# A nanobody against a bacterial peptidylprolyl isomerase

The surface covered by this nanobody is a patch of beta strands and surrounding loops on a peptidylprolyl isomerase from the Terrabacteria group. It presents a mixture of aromatic, aliphatic and charged side chains. Every structure and binding effect described here was computed rather than measured.

Target sequence: MCIKPDKNYTATLYTTQGNITIKLHPEYAPVTVNNFVVLAANGYYNGITFWDAPDWEIQGGDPLGNGRGGPGYTLPEEKTNGLKWDPGSVGMARIPGGPVNGSQFFITKLPWPGAGPTAAYNYFGEVTGGLLDHVAAITPGDRINTITITVS

Starting nanobody: QVQLQESGGGLVQPGGSLRLSCAASGFLDGNDLLNWVRQAPGEGREWVSSIFADDDDAYYADSVKGRFTIARDNVKNTLYLLMDSLKSDDTAVYYCARSKGGVPYREDGISSWGQGTQVTVSS

The predicted pose of the binder on its target:
Amino acid sequence: MCIKPDKNYTATLYTTQGNITIKLHPEYAPVTVNNFVVLAANGYYNGITFWDAPDWEIQGGDPLGNGRGGPGYTLPEEKTNGLKWDPGSVGMARIPGGPVNGSQFFITKLPWPGAGPTAAYNYFGEVTGGLLDHVAAITPGDRINTITITVS
Amino acid sequence: QVQLQESGGGLVQPGGSLRLSCAASGFLDGNDLLNWVRQAPGEGREWVSSIFADDDDAYYADSVKGRFTIARDNVKNTLYLLMDSLKSDDTAVYYCARSKGGVPYREDGISSWGQGTQVTVSS
């Protein structure tokens, strides 16, 4: 695992609707954050669309652009009890009963009460910039141009 | 996008078998995830099984693995749940539902629900 516990990690998604800034939470989901940072740093997400954007979330990170894709591997469940899924929460997608997707992630636009505090969607980040404008403007077909990771 | 209609429920003895059907219109989007969800008396809805509309990737709740099989027939636009080794705990109204693949499950995010079919397992 390349991430260090005493550092802060921020992902900036440069999208077709403007920049989205995400504070990463390796204290909640260390394997997930490390995987996201590795994929981002290697350009995995470059050009990948947000393939779905209902009123409560946006979802991307699928190289196939249809909800079925991933990086050829899955992630272990990383549960954090007591977390609230407030608007701007970032987690990994999965089919119920299925494994955690290795690259597909979602960002909530509304509170997500249906998952409950113990749901294993690997809460790994929160939006700190662009939630009410750039995330809200995403529609299916908008893209991630690139992701940069800032360590501080 | 569509209407869903379940059928095939009924009264069955423990250890018995039953096949549920869900007829769908507009069943042709290959990226749809097709779901069975059940609700026992006095309880919330419990996810049971899912399958993609265009292939055989299927998923099951731990409580039904090895006993239930989800299947579909694309010619008839019909989803099935084959239930074997039924137990009293399987007594519930069973619903079929459509969602998009890869999204988190949320009951209020399901775009289409059927009306439900009652399965009762009793001696």

Numbering is sequential along each chain and follows no antibody scheme. Each candidate was built on the best design so far, the incumbent, and its swaps were kept only if it took that place.

## The CDR loops

The starting nanobody had no reliable pose on the target. The variant with F52H and Y59S, both in CDR2, was predicted to bind less avidly than this incumbent. Two aromatic side chains became smaller and more polar, but with neither design convincingly docked, no contact could explain the result.

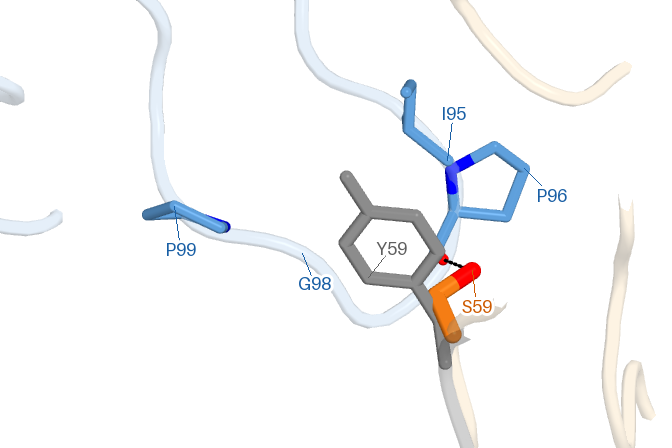
The Y59S swap, with the old side chain in gray, the new one in orange and target residues I95, P96, G98 and P99 in blue. In every panel, a dashed line is a polar contact in that particular model; a bond that most other predictions lack is treated as absent in the text.

Next came L33N in CDR1 and D54G in CDR2, giving a looser predicted binder than the incumbent. The swaps removed a hydrophobic side chain and a negative charge. The pose remained unsettled, so there was again no interface to interpret.

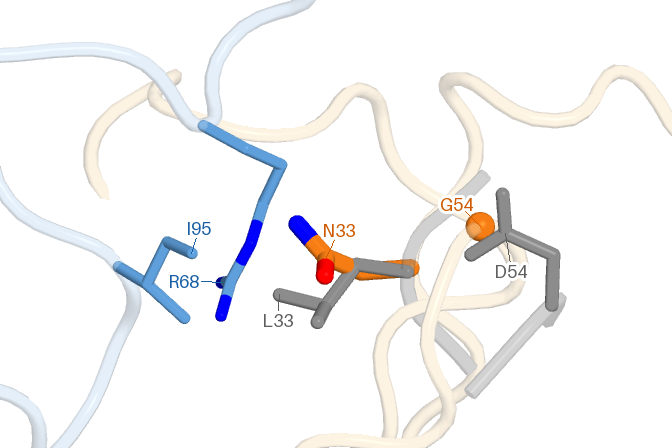
L33N and D54G, shown with target R68 and I95.

For the candidate carrying G102Y in CDR3, computed association was favored over the incumbent, which it replaced. A definite pose now appeared. The backbone of Y102 hydrogen-bonded to target Q59 and to the backbone of target G67, while the residue packed against target R68, R94, I95 and N101. Glycine can make the same backbone bonds, so I suspect tyrosine helped by filling the space between target loops and restraining CDR3.

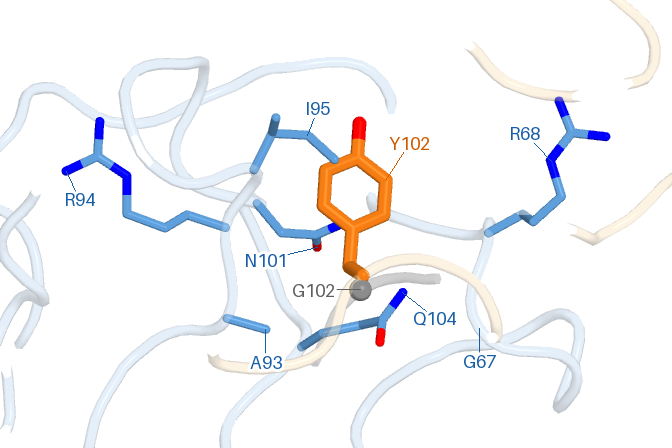
G102Y among target G67, R68, R94, I95 and N101.

With N31F, D54Y, Y59V and G101E in place, the nanobody was predicted to bind far more loosely. In the incumbent, N31 lay against target N66, D54 formed a salt bridge with target R68, Y59 rested on target I95 and P99, and G101 grazed target G67. The candidate had no dependable pose. Removing the acidic partner of R68 may have mattered, but no swap was isolated.

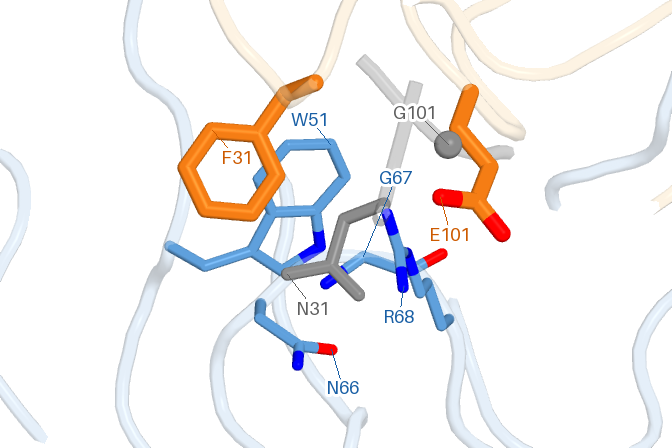
G101E and N31F, shown with target W51, N66, G67 and R68.

The L33D and G101S variant was expected to bind far less avidly than the incumbent. L33 had packed against target I95, and G101 had just reached target G67; afterwards the nanobody could not be placed reliably. A charge beside isoleucine could be costly, as could losing glycine's backbone freedom.

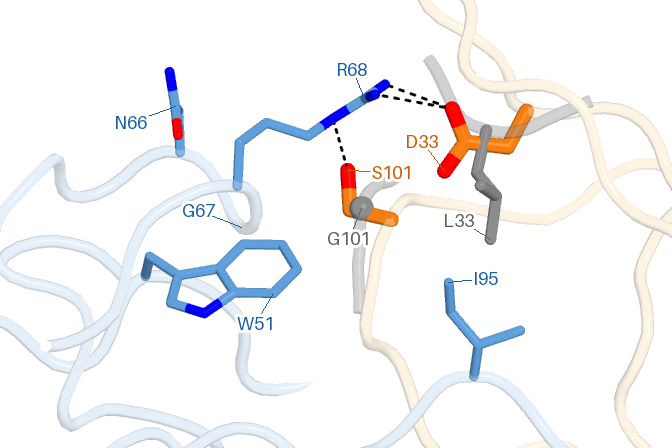
G101S and L33D, shown with target G67, R68 and I95.

Pairing Y102S with V103W produced a looser modelled binder than the incumbent. Y102 had sat between the target's R68 and I95 loops, with V103 against target W51, and no clear pose survived. Serine probably gave up much of the tyrosine's packing, although the bulky tryptophan may also have fitted poorly.

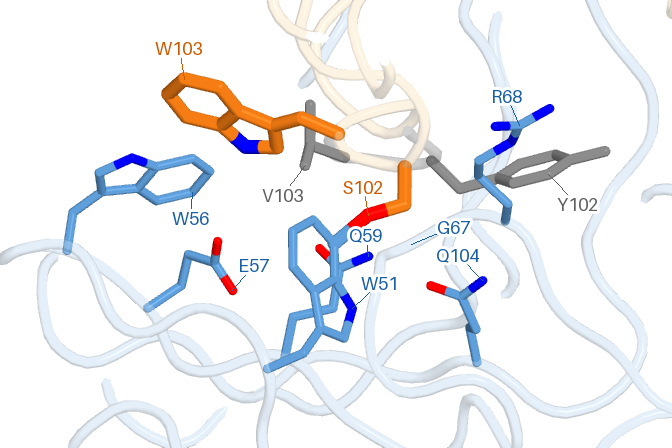
Y102S and V103W, shown with target W51, Q59, G67 and R68.

For F52T alone, predicted association was disfavored relative to the incumbent. F52 had leaned on target R68, whereas the threonine variant had no trustworthy pose. Aromatic faces pack well against arginine's flat, charged end, and a short side chain presumably could not supply that surface.

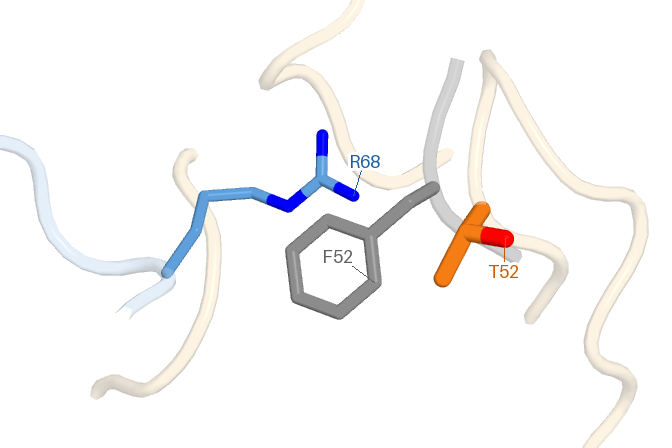
F52T, shown with target R68.

Once L33Y, Y59F, V103Y and R106L were introduced, computed binding loosened. The incumbent had used L33 against target I95, Y59 against target I95 and P99, V103 against target W51, and R106 against target W56. With the new pose uncertain, I could not assign the loss to any one swap.

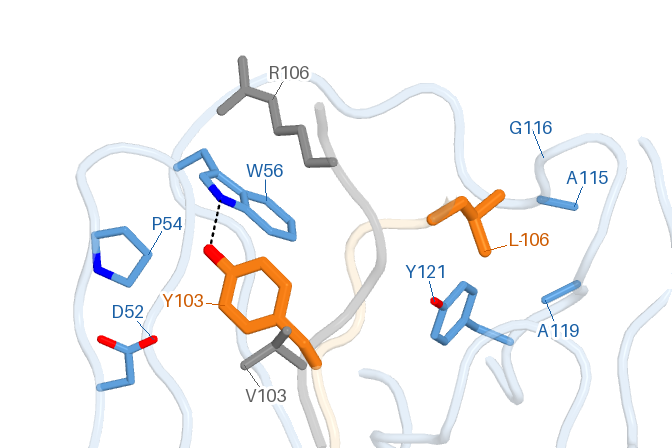
V103Y and R106L, shown with target D52, P54, W56 and Y121.

## Around target Y121, R68 and I95

The Y105I variant was predicted to bind about as well as the incumbent and was not kept. Y105 had made backbone hydrogen bonds to target W112 and Y121. Isoleucine retained the Y121 bond and packed against target P96, while binder R45 gained contact with target T118. The tyrosine ring therefore seemed dispensable.

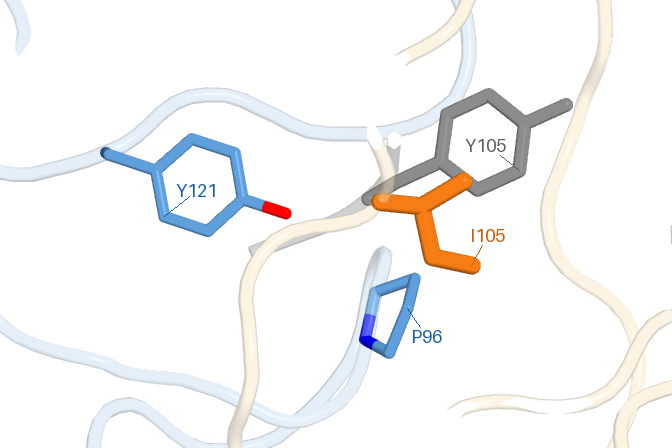
Y105I beside target P96 and Y121.

The CDR2 pair F52W and D56T gave a tighter predicted binder, which became the incumbent. W52 lay against target R68 as phenylalanine had, and T56 hydrogen-bonded to that arginine, where D56 had lacked any steady contact. Binder V37 and R45 also picked up target T118 and P117, respectively. A broader ring and a new hydrogen bond plausibly held R68 better, though their shares were not separated.

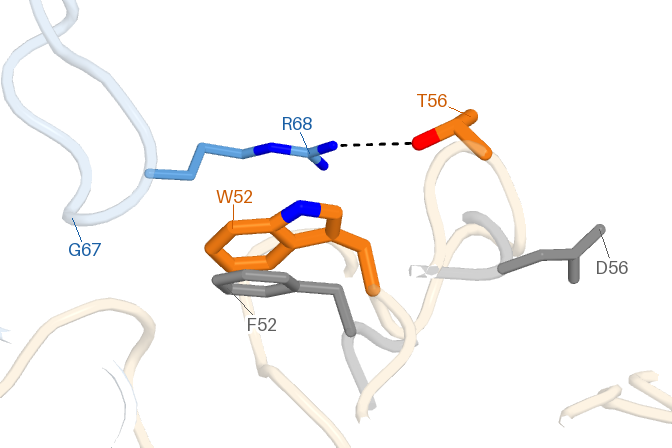
F52W and D56T beside target G67 and R68.

For the candidate carrying N31D, Y105F, R106T and G109S, modelled association was favored over the incumbent, and all four swaps went forward. N31 had simply touched target N66 and R68; D31 hydrogen-bonded to the former and added a salt bridge to the latter. T106 gave up arginine's salt bridge to target D55 but extended its packing from target W56 to W112 and P113.

F105 kept target P96 and the backbone bond to Y121, losing target G116, P117 and the bond to W112. The recent contacts of binder V37 and R45 also disappeared, and position 109 had no steady partner either way. The gains at 31 and 106 may have outweighed these losses.

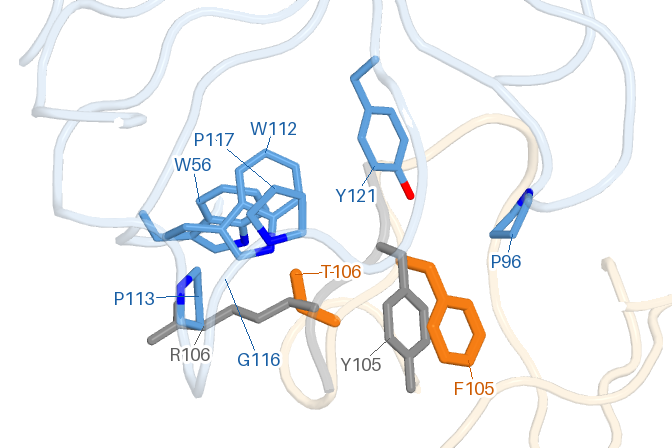
Y105F and R106T among target W56, P96, W112, P113 and Y121.

With S50L installed in CDR2, the nanobody was expected to bind far more loosely. Serine had only brushed target I95, whereas leucine packed against I95 and P96. Binder Y59 and Y102 even gained target G97 and A93, respectively. These added contacts did not explain the loss; perhaps leucine crowded a space suited to a small residue.

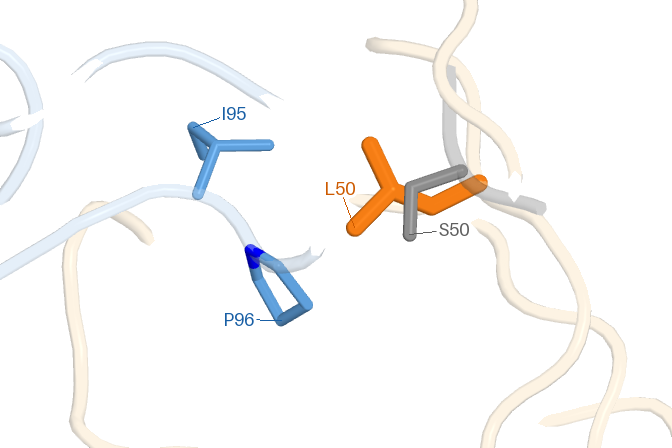
S50L beside target I95 and P96.

## CDR3 and the target's tryptophans

The D31Q, Y102V, T106I and D108I variant was predicted to bind less avidly than the incumbent. Q31 merely touched target N66, without aspartate's hydrogen bond or salt bridge. V102 kept the backbone bonds but exchanged target R68 and N101 for A93 and Q104. I106 left target W56, W112 and P113 for P96, while I108 left target P113 for those two tryptophans, with a backbone bond to W56. Binder V103 lost target W51, and F105 shifted its packing too, suggesting a less favorable seating of the whole loop.

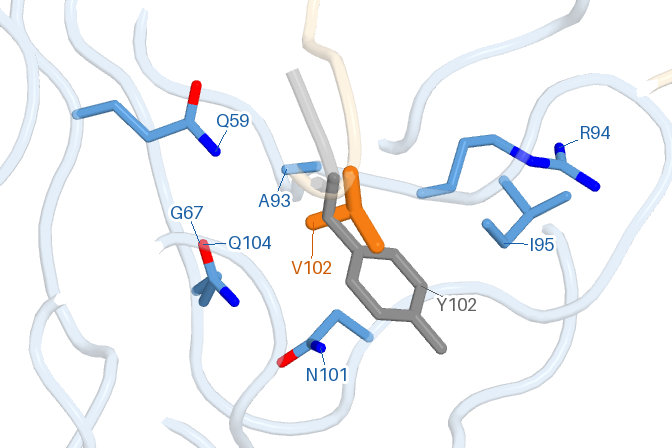
Y102V among target Q59, G67, A93, R94, I95 and Q104.

Combining S99T with T106H yielded a looser computed binder than the incumbent. Position 99 made no steady target contact before or after. H106 retained target W56 and W112 but lost threonine's contact with P113. That loss may have contributed, as may an indirect effect of T99 on loop shape.

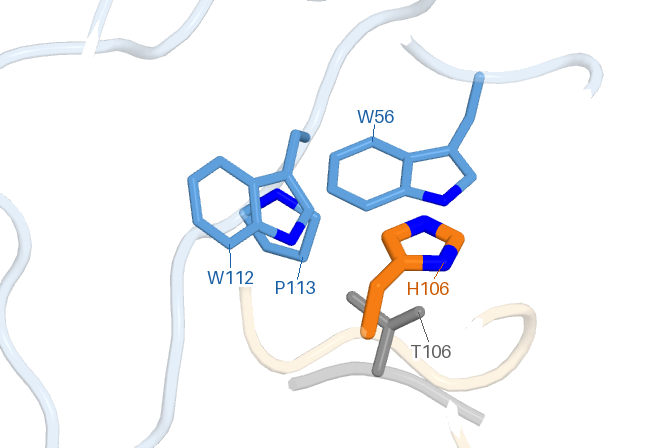
T106H beside target W56, W112 and P113.

For the candidate carrying V103K and D108P, predicted association was strongly favored over the incumbent, and it took over. K103 preserved valine's packing on target W51 and added salt bridges to target D52 and E57. Lysine suits such a site, with a hydrocarbon stem for the ring and a charged tip for the acids. P108 kept target P113, added target W56 and may have stiffened CDR3. Together the swaps apparently more than offset binder D31 losing its hydrogen bond to target N66 and its hold on R68.

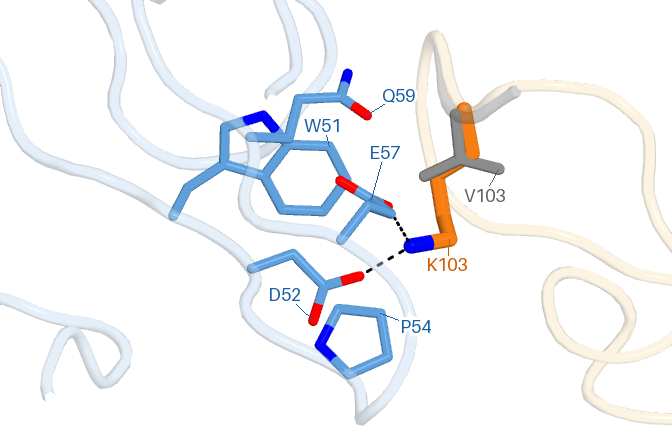
V103K among target W51, D52, P54, E57 and Q59.

Once Y102V and T106E were introduced, modelled binding became far looser. Valine again preserved the backbone bonds and reached target A93 while losing R68 and N101. E106 stayed on target W56 and hydrogen-bonded to W112, but both it and binder P108 lost target P113. Backbone bonding apparently could not make up for poorer packing at these two sites.

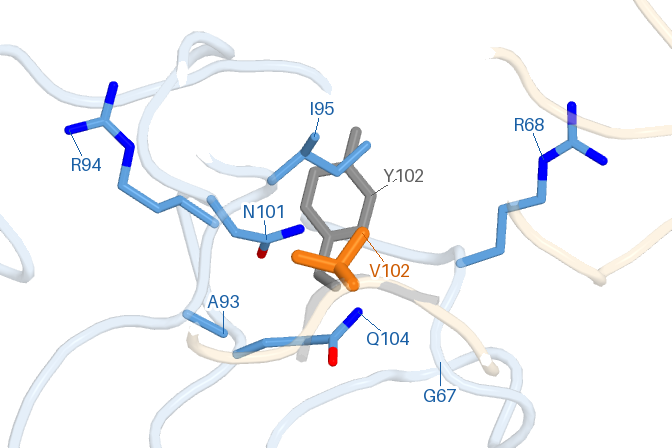
Y102V, shown with target G67, R68, A93, R94, I95 and N101.

## The aromatic pocket and the target's R68 loop

The D31Q, W52Y, T56D and P104Y variant was expected to bind far less avidly than the incumbent. Positions 31 and 52 kept their partners, and Y104 met the same target residues as proline: W56, F106, W112 and Y121. Target R68 lost its hydrogen bond from binder position 56 and its packing with Y102, though it gained a salt bridge to binder D55. That rearrangement, or the loss of proline's compact, rigid ring, could have been responsible.

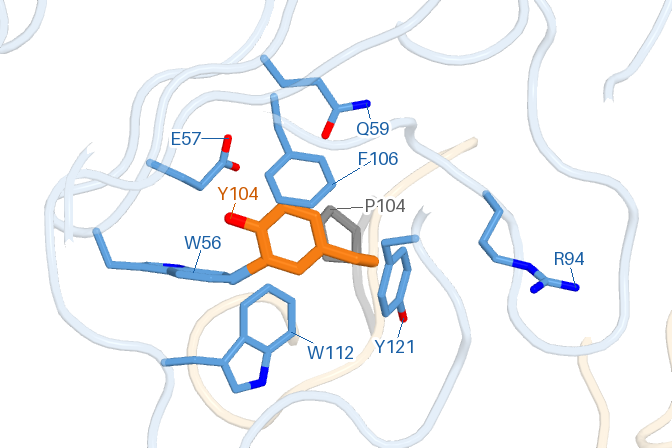
P104Y among target W56, F106, W112 and Y121.

G30A together with G101F made a far looser predicted binder than the incumbent. G30's backbone hydrogen bond to target R68 gave way to a glancing contact. F101 packed against target G67 and R68, which glycine had only skimmed, and binder Y102 gained target A93. I suspect that one or both glycines allowed a close approach or backbone shape that larger residues disturbed.

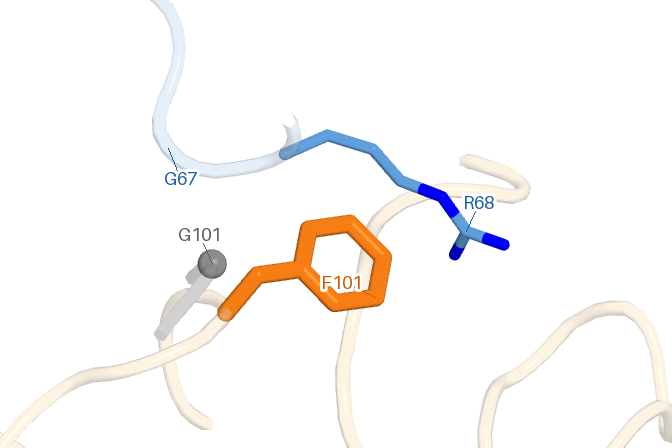
G101F beside target G67 and R68.

## What this surface wants

The best design was the one completed by V103K and D108P. It carried N31D, F52W, D56T, G102Y, V103K, Y105F, R106T, D108P and G109S, had a confidently modelled interface, and was predicted to bind far better than the start.

Final nanobody: QVQLQESGGGLVQPGGSLRLSCAASGFLDGDDLLNWVRQAPGEGREWVSSIWADDTDAYYADSVKGRFTIARDNVKNTLYLLMDSLKSDDTAVYYCARSKGYKPFTEPSISSWGQGTQVTVSS

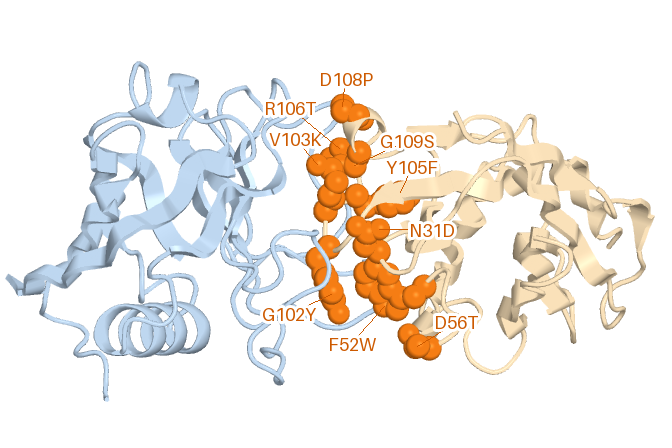
The whole final complex, with the target in pale blue, the binder in pale orange and side chains that differ from the start as orange spheres.

The predictions favor an interface built around CDR3. Tyrosine at binder position 102, between the target's R68 and I95 loops, was the only gain traced to a single swap. Beside it, they favor lysine at 103 for target W51, D52 and E57, proline at 104 in the aromatic pocket, and compact T106 and P108 against target W56 and P113, although those preferences came from combined swaps. Position 105 tolerated different hydrophobic side chains while keeping its backbone bond to target Y121.

Outside CDR3, the models favor surrounding target R68 with an aromatic ring at binder position 52, an acid at 54, threonine at 56 and the backbone of G30. Binder L33, Y59 and framework W47 cover the target's I95 to P99 loop with hydrophobic surface.

The predictions argue against leucine at binder position 50 and against small side chains at 52 or 102. Replacing G101 also looks risky, since every such candidate fared far worse, though always with other swaps present. Extra contacts alone did not ensure tighter predicted binding.